The target was an HTH arsR-type domain-containing protein from the Parcubacteria group.

Target sequence: MSKHWVNIFKALGNINRIKIITMLVSGKSMTVTEISQEIKVSLKSTSRHLFILKNMELLESEGKNGHVFYSINKNAPVDFKQAIKLFC

Starting binder sequence: SNLKGMSKKERKEFIKELEKTKNAFAKAHKGVLQLKIDAIKNSKDYSEKKIKKLQRAKKRVDIFGERVLRDVKN

Here is the predicted structure of the unmutated complex.
């Protein structure tokens, strides 16, 4: 059962992380710079939020052509994926 | 892992942390919804129907968080 709900609520417990997840919920991937520009938050703060979400294993990252792209982790709990569809 | 493999102390600490993080989630999301309500109240396009819809959304955030907490406890 859902020990990961602590991480899910942590992820969604901050407005900027809600914004980041909302942009990624459709399955697209984005760089730190693209995310920073879209949510209008500094690169430093954006990187910190992405680091938090990746450490919770809710986002994944992939290197492509010298850039790092973030997306919803394919192996994230189903409960997380369903929650973000409901609220994001 | 699930709560069945936890000691009574570990279960109590997990439930406490879950409730703390649930409250943080609810506060953040309801805060976004309240800003939308305030913007409507201060606009020329005031609409009680839109405000009521957002107020119901705030209640759904709390209902969802409490349901998760209840399901984890059971």
């Amino acid at each position: 059962m859902s020990k990961h709900w602590v991480n899910i609520f942590k992820a969604l417990g901050n407005i900027n992380r809600i914004k980041i997840i909302t942009m990624l919920v459709s399955g697209k991937s984005m760089t730190v710079t693209e995310i920073s520009q879209e949510i209008k938050v500094s690169l430093k703060s954006t990187s910190r939020h992405l680091f938090i979400l990746k450490n919770m294993e809710l986002l994944e990252s992939e290197g492509k052509n010298g850039h790092v792209f973030y997306s919803i982790n394919k192996n994230a709990p189903v409960d997380f994926k369903q929650a973000i569809k409901l609220f994001c | 892992s699930n709560l069945k493999g936890m000691s009574k102390k570990e279960r109590k600490e997990f439930i406490k942390e879950l409730e703390k993080t649930k409250n943080a989630f609810a506060k953040a999301h309801k805060g976004v919804l309240q800003l939308k309500i305030d913007a409507i109240k201060n606009s020329k396009d005031y609409s009680e129907k839109k405000i009521k819809k957002l107020q119901r959304a705030k209640k759904r955030v709390d209902i969802f968080g409490e349901r998760v907490l209840r399901d984890v406890k059971n």

All structures here were predicted, and every binding outcome was computed from their interfaces rather than measured.

## Mutant 1: A28I/V68F

With A28I/V68F introduced, predicted affinity fell sharply relative to the template, the best design so far and at this point the starting one. Binder Ala28, in helix 1, had rested against target Gly13 and Asn14, and Val68, in helix 2, against target Trp5 and Phe9. The mutant could not be placed reliably. Either larger side chain may have crowded its site.

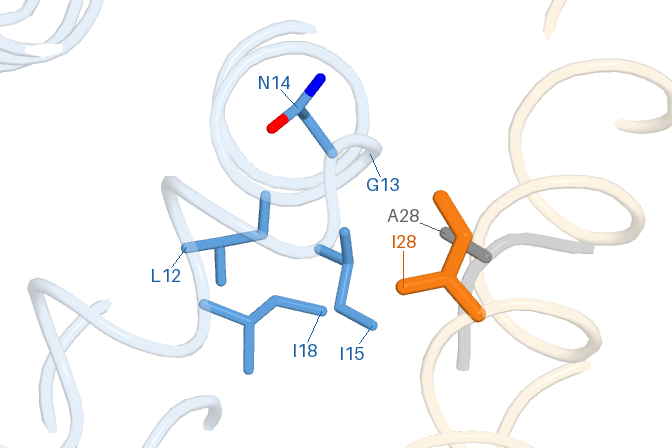
A28I near target Gly13, Asn14 and Ile15, with the old side chain in gray, the new one in orange and target residues in blue. Dashes in these pictures mark polar contacts in a single prediction; the text goes by what most predictions agree on, which may be fewer bonds.

## Mutant 2: S1D/G65A

Against the template, S1D/G65A kept predicted affinity near baseline and was not adopted. Binder Ser1 had no steady partner, whereas Asp1 hydrogen-bonded with target Met1 and Ser2, backbone to backbone. In helix 2, Ala65 only grazed target Phe9, as glycine had. Both positions appeared peripheral.

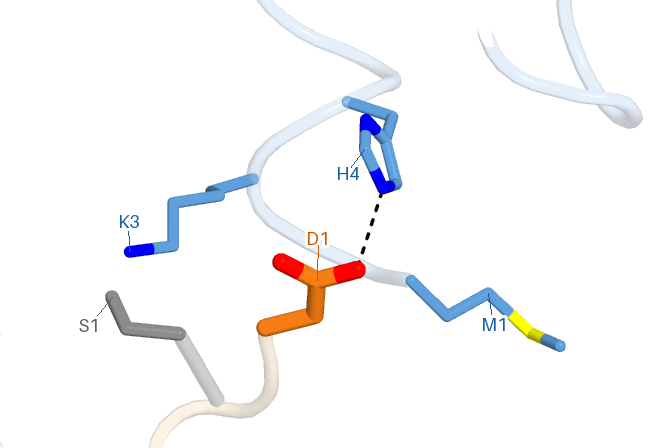
S1D with target Met1, Lys3 and His4.

## Mutant 3: L18P/A28K

The binder bearing L18P/A28K was predicted to engage the target far less tightly than the template, and its position was uncertain. Leu18, in binder helix 1, had lain against target Trp5, Val6 and Phe9. Proline tends to disrupt helices, and lysine may have been too long for the spot beside target Gly13, so either could have been responsible.

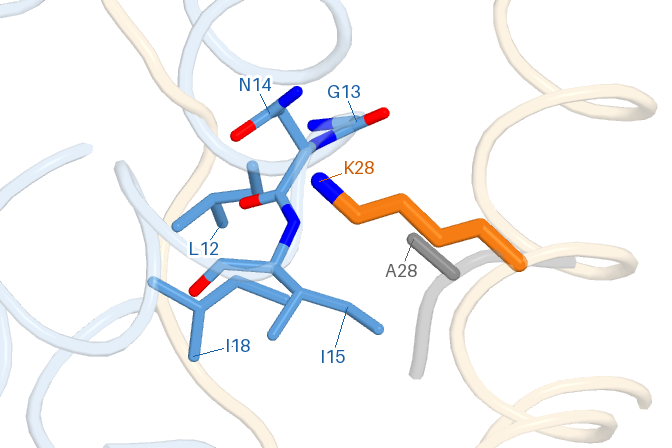
A28K overlaid on the earlier design's pose, near target Gly13, Asn14 and Ile15.

## Mutant 4: V68N

Giving the binder V68N resulted in a large predicted loss of binding, with no dependable pose. Valine had offered a nonpolar surface to target Trp5 and Phe9. Asparagine is similar in size but polar, which suggested that this aromatic patch needed a hydrophobic partner.

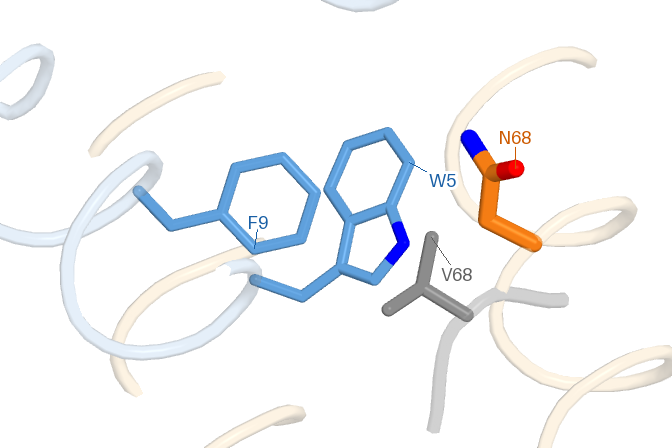
V68N with target Trp5 and Phe9.

## Mutant 5: E17L/V68L

With E17L/V68L introduced, modelled affinity dropped steeply and the binder's placement became unclear. Glu17, in binder helix 1, had touched target Val6 and formed a salt bridge with target Lys10, which leucine cannot do. Leu68 stayed hydrophobic but added bulk opposite target Trp5 and Phe9. This mutant alone could not separate the two effects.

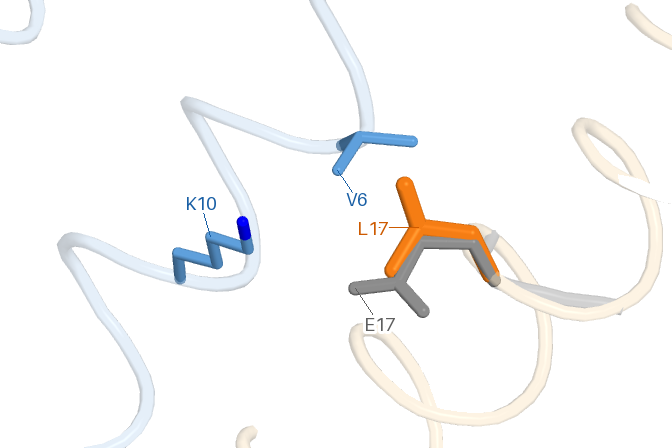
E17L overlaid on the earlier design's pose, with target Val6 and Lys10.

## Mutant 6: F64I

Relative to the template, F64I greatly lowered predicted affinity. Phe64, in binder helix 2, had spanned target Trp5, Leu86 and Phe87. Isoleucine kept Leu86 and Phe87 but lost Trp5. Hydrophobicity alone was apparently insufficient, and the reach of the flat ring probably mattered.

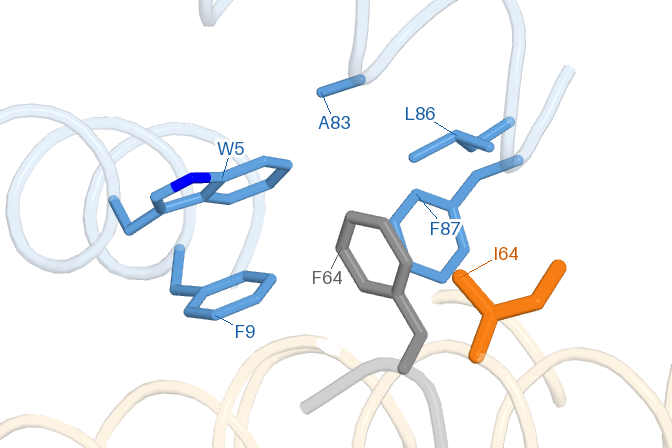
F64I with target Trp5, Phe9, Ala83, Leu86 and Phe87.

## Mutant 7: N2S/K22L

The binder carrying N2S/K22L was expected to hold the target much more weakly than the template. Binder Asn2, in a loop, had touched target Met1, and Lys22, in helix 1, had leaned on target Phe9. No trustworthy complex emerged, and the old contacts did not explain so large a loss.

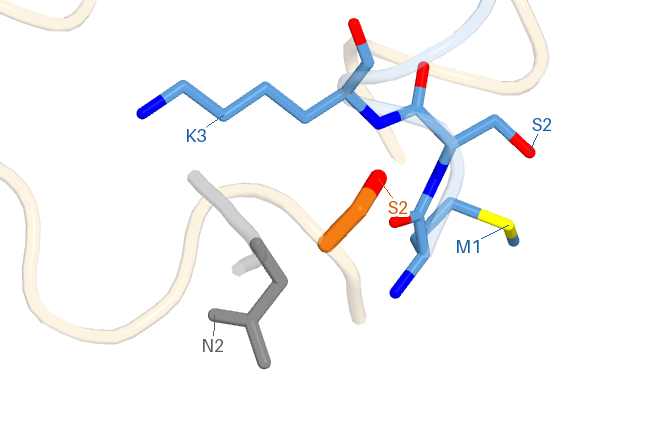
N2S overlaid on the earlier design's pose, with target Met1, Ser2 and Lys3.

## Mutant 8: F25L/H29R

Taking on F25L/H29R cost the binder much of its predicted binding and left its pose unresolved. In binder helix 1, Phe25 had sat among target Phe9, Leu12 and Phe87, while His29 had touched target Ile18 and Phe87 and hydrogen-bonded to the Phe87 backbone. Leucine may have underfilled this nonpolar region, or the long, charged arginine may have fitted it poorly.

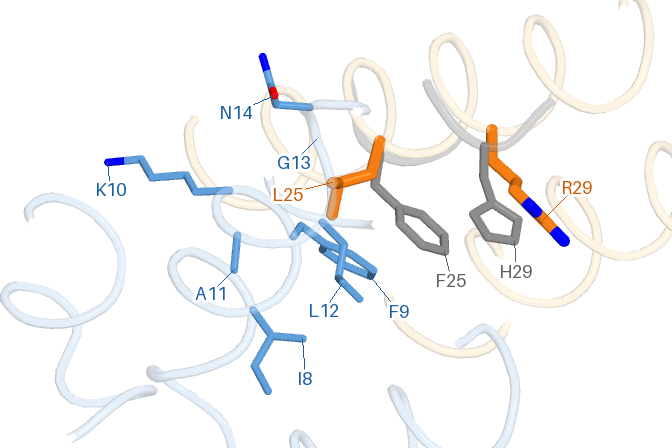
F25L/H29R overlaid on the earlier design's pose, with target Ile8 through Asn14.

## Mutant 9: T21Q/D45K

With T21Q/D45K introduced, predicted affinity rose, and this mutant became the template. Gln21, in binder helix 1, met target Phe9 and Lys10 just as threonine had, while loop position 45 had no steady target contact before or after. Glutamine favors a helix more than threonine does, and D45K made the binder more positive, but the contacts did not reveal which mutation helped.

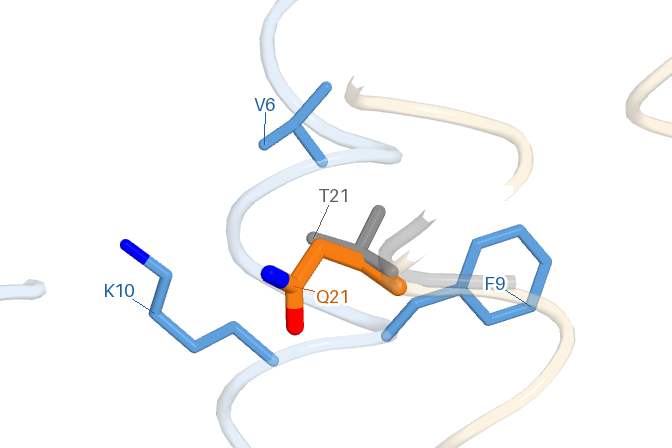
T21Q with target Val6, Phe9 and Lys10.

## Mutant 10: M6W

With the new template as the baseline, M6W left computed affinity about level and was not kept. Binder Met6, in a loop, had only brushed target Lys3. Tryptophan made fuller contact with it, and binder Glu17 gained a contact with target Val6, but these additions at the edge seemed to count for little.

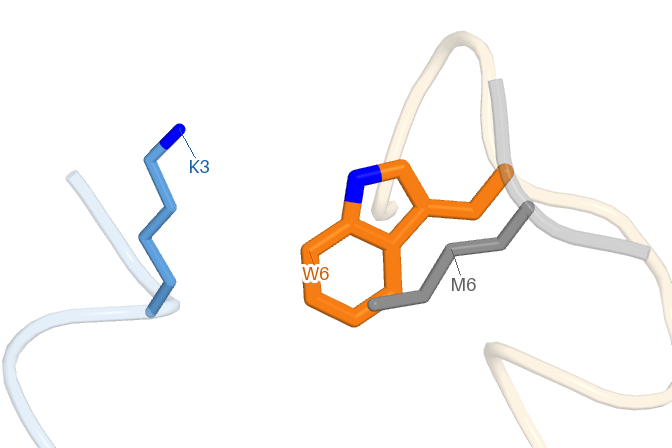
M6W with target Lys3.

## Mutant 11: F14I/V32D

The binder bearing F14I/V32D was predicted to engage the target less tightly than the template. In binder helix 1, Phe14 had covered target Lys3 and Val6, whereas isoleucine just skimmed Val6. Binder Val32 had met target Ile15 and Ile18, whereas aspartate kept only Ile15 and put a charge against it. Either change could plausibly have outweighed a new contact between binder Phe64 and target Phe9.

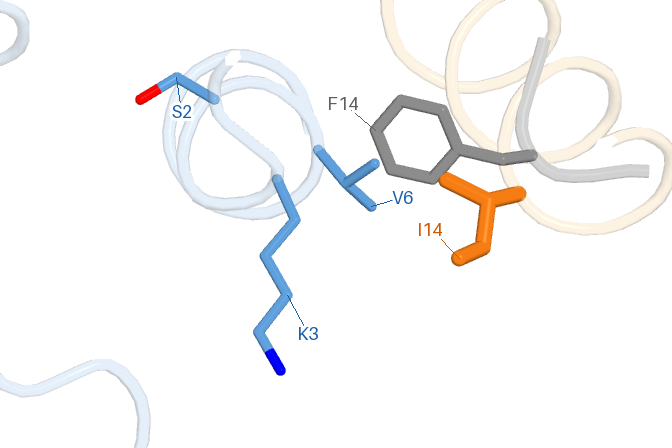
F14I with target Ser2, Lys3 and Val6.

## Mutant 12: V68L

Giving the binder V68L alone produced essentially no change in predicted binding, so the template stood. Leucine retained target Trp5 and Phe9 and also reached Met1, while binder Phe14 picked up target Met1 and binder Phe64 picked up target Phe9. This tolerance cast suspicion on E17L in mutant 5, although the template had changed in between.

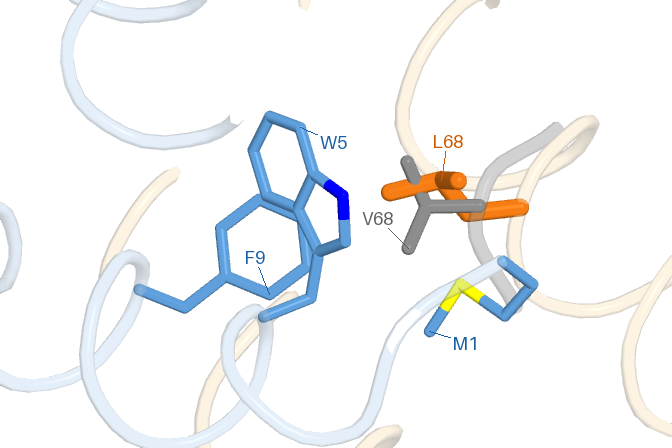
V68L with target Met1, Trp5 and Phe9.

## Mutant 13: F25W/A28S

With F25W/A28S introduced, modelled affinity fell. Binder Trp25 still met target Phe9, Leu12 and Phe87, and Ser28 kept target Gly13 and Asn14 while adding a hydrogen bond to the Gly13 backbone. Binder Gln21, however, lost target Phe9. The bigger ring may have shifted the helix, or serine may have suited it less well than alanine.

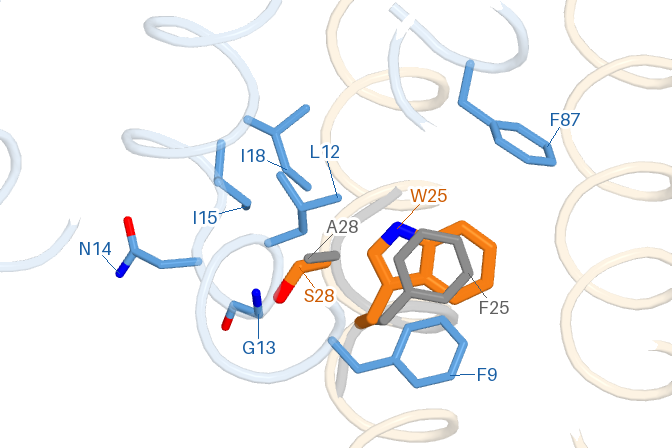
F25W/A28S with target Phe9, Leu12, Gly13, Asn14 and Phe87.

## Mutant 14: Q21E

Compared with the template, Q21E held predicted affinity roughly steady and was not carried forward. Glutamate lay against target Phe9 and Lys10 as glutamine had, and binder Glu17 gained target Val6. The new charge formed no salt bridge with Lys10, suggesting that the shape these side chains share mattered more than charge.

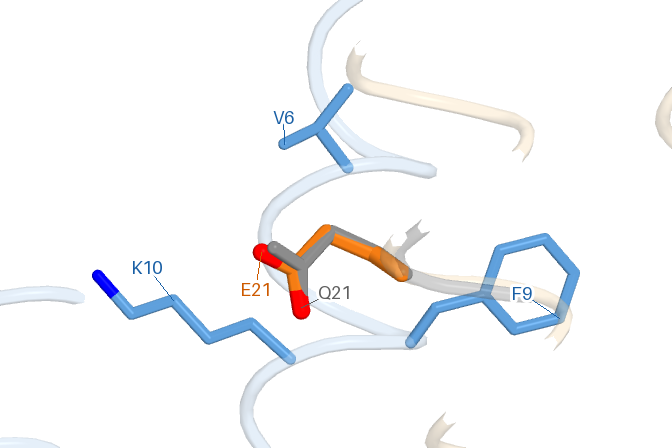
Q21E with target Val6, Phe9 and Lys10.

## Mutant 15: F64H/V68A

The binder with F64H/V68A was predicted to bind far more weakly than the template and could not be positioned with confidence. Binder Phe64 and Val68 had both contacted target Trp5. Histidine is smaller and more polar than phenylalanine, and alanine is shorter than valine, so together they probably stripped helix 2 of much of its hydrophobic grip.

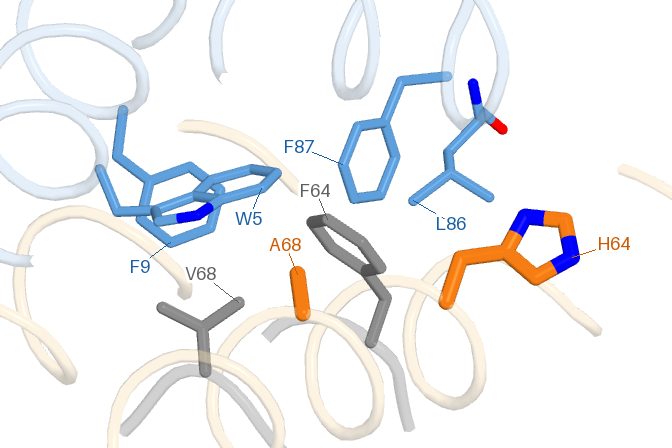
F64H/V68A with target Trp5, Phe9, Leu86 and Phe87.

## Mutant 16: F25H/V68A

Taking on F25H/V68A brought a large loss of computed binding, again without a reliable pose. Binder Phe25 and Val68 had contacted target Phe9 from different helices, and both replacements offered it less nonpolar surface. V68A was shared with mutant 15 but never tested alone, so its part remained unknown.

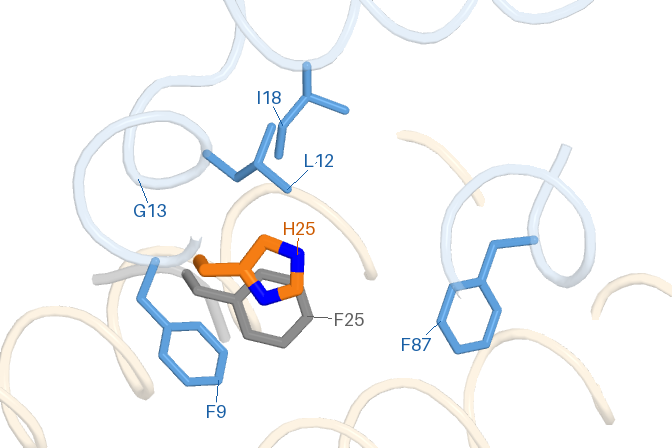
F25H with target Phe9, Leu12, Gly13, Ile18 and Phe87.

## Mutant 17: K53R/L69F

With K53R/L69F introduced, predicted affinity rose, and this mutant became the template. Neither position, both in binder helix 2, touched the target steadily before or after, but binder Val72 now reached target Trp5. The effect may have been indirect, through a small adjustment of the helix, and could not be assigned to either mutation.

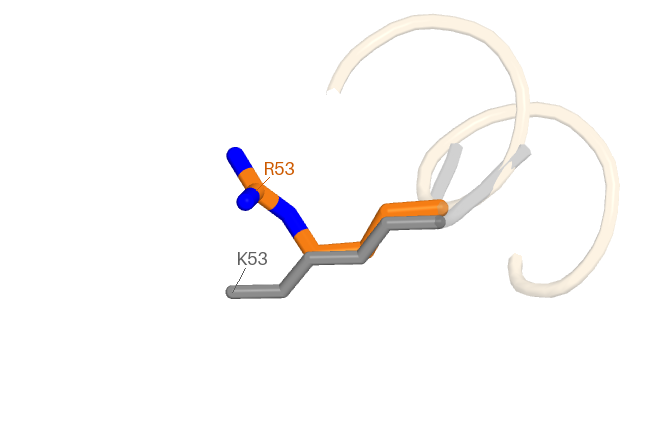
K53R, with no target residue close enough to be drawn.

## Mutant 18: H29A

Against that template, H29A raised predicted affinity and was kept. Alanine still touched target Phe87 but gave up target Ile18 and histidine's hydrogen bond. Binder Lys36 now bonded to the Phe87 backbone instead, binder Leu33 met Phe87, and binder Phe25 traded Phe87 for target Leu86. Binder Val61 also lost Phe87, and binder Phe14 lost target Lys3. The smaller side chain probably let the target's C-terminal end settle differently against helix 1.

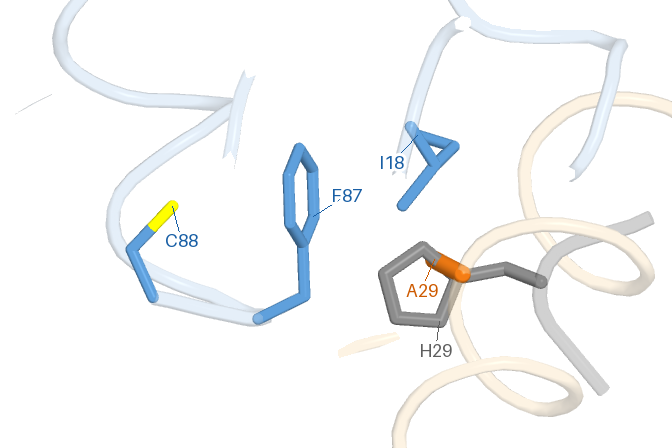
H29A with target Ile18, Phe87 and Cys88.

## What the predictions favored

The best design overall was mutant 18, carrying T21Q/H29A/D45K/K53R/L69F. Its interface was modelled with confidence, and it was predicted to bind far better than the starting design.

Final binder sequence: SNLKGMSKKERKEFIKELEKQKNAFAKAAKGVLQLKIDAIKNSKKYSEKKIKRLQRAKKRVDIFGERVFRDVKN

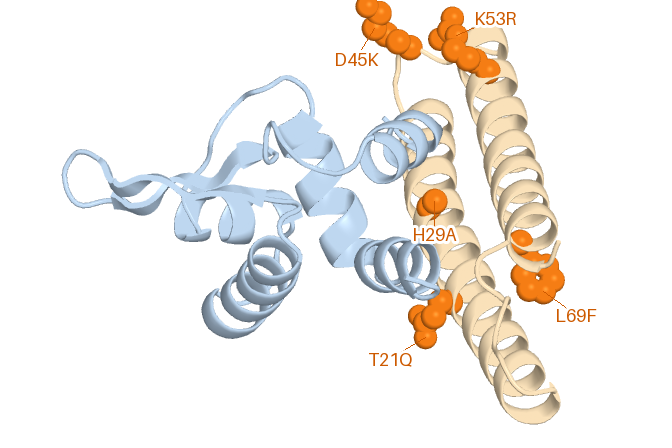
The final complex, with the target in pale blue, the binder in pale orange and side chains that differ from the start as orange spheres.

The predictions favored a largely hydrophobic face built from both binder helices. Binder Leu18, Phe25, Phe64, Val68 and Val72 together covered target Trp5, Phe9, Leu12 and Leu86. Single mutations gave the firmest guidance: phenylalanine over isoleucine at position 64, valine or leucine over asparagine at 68, and alanine over histidine at 29, where binder Leu33 and Lys36 then engaged target Phe87. Glutamine and glutamate served about equally at position 21.

Paired mutations argued more tentatively for keeping binder Phe14, Leu18 and Phe25, alanine at 28 opposite target Gly13, and a nonpolar residue at 32 against target Ile15 and Ile18. The predictions discouraged proline within helix 1 and polar or smaller replacements on the target's aromatic patch, and gave no clear reward for extra contacts from the binder's N-terminal loop.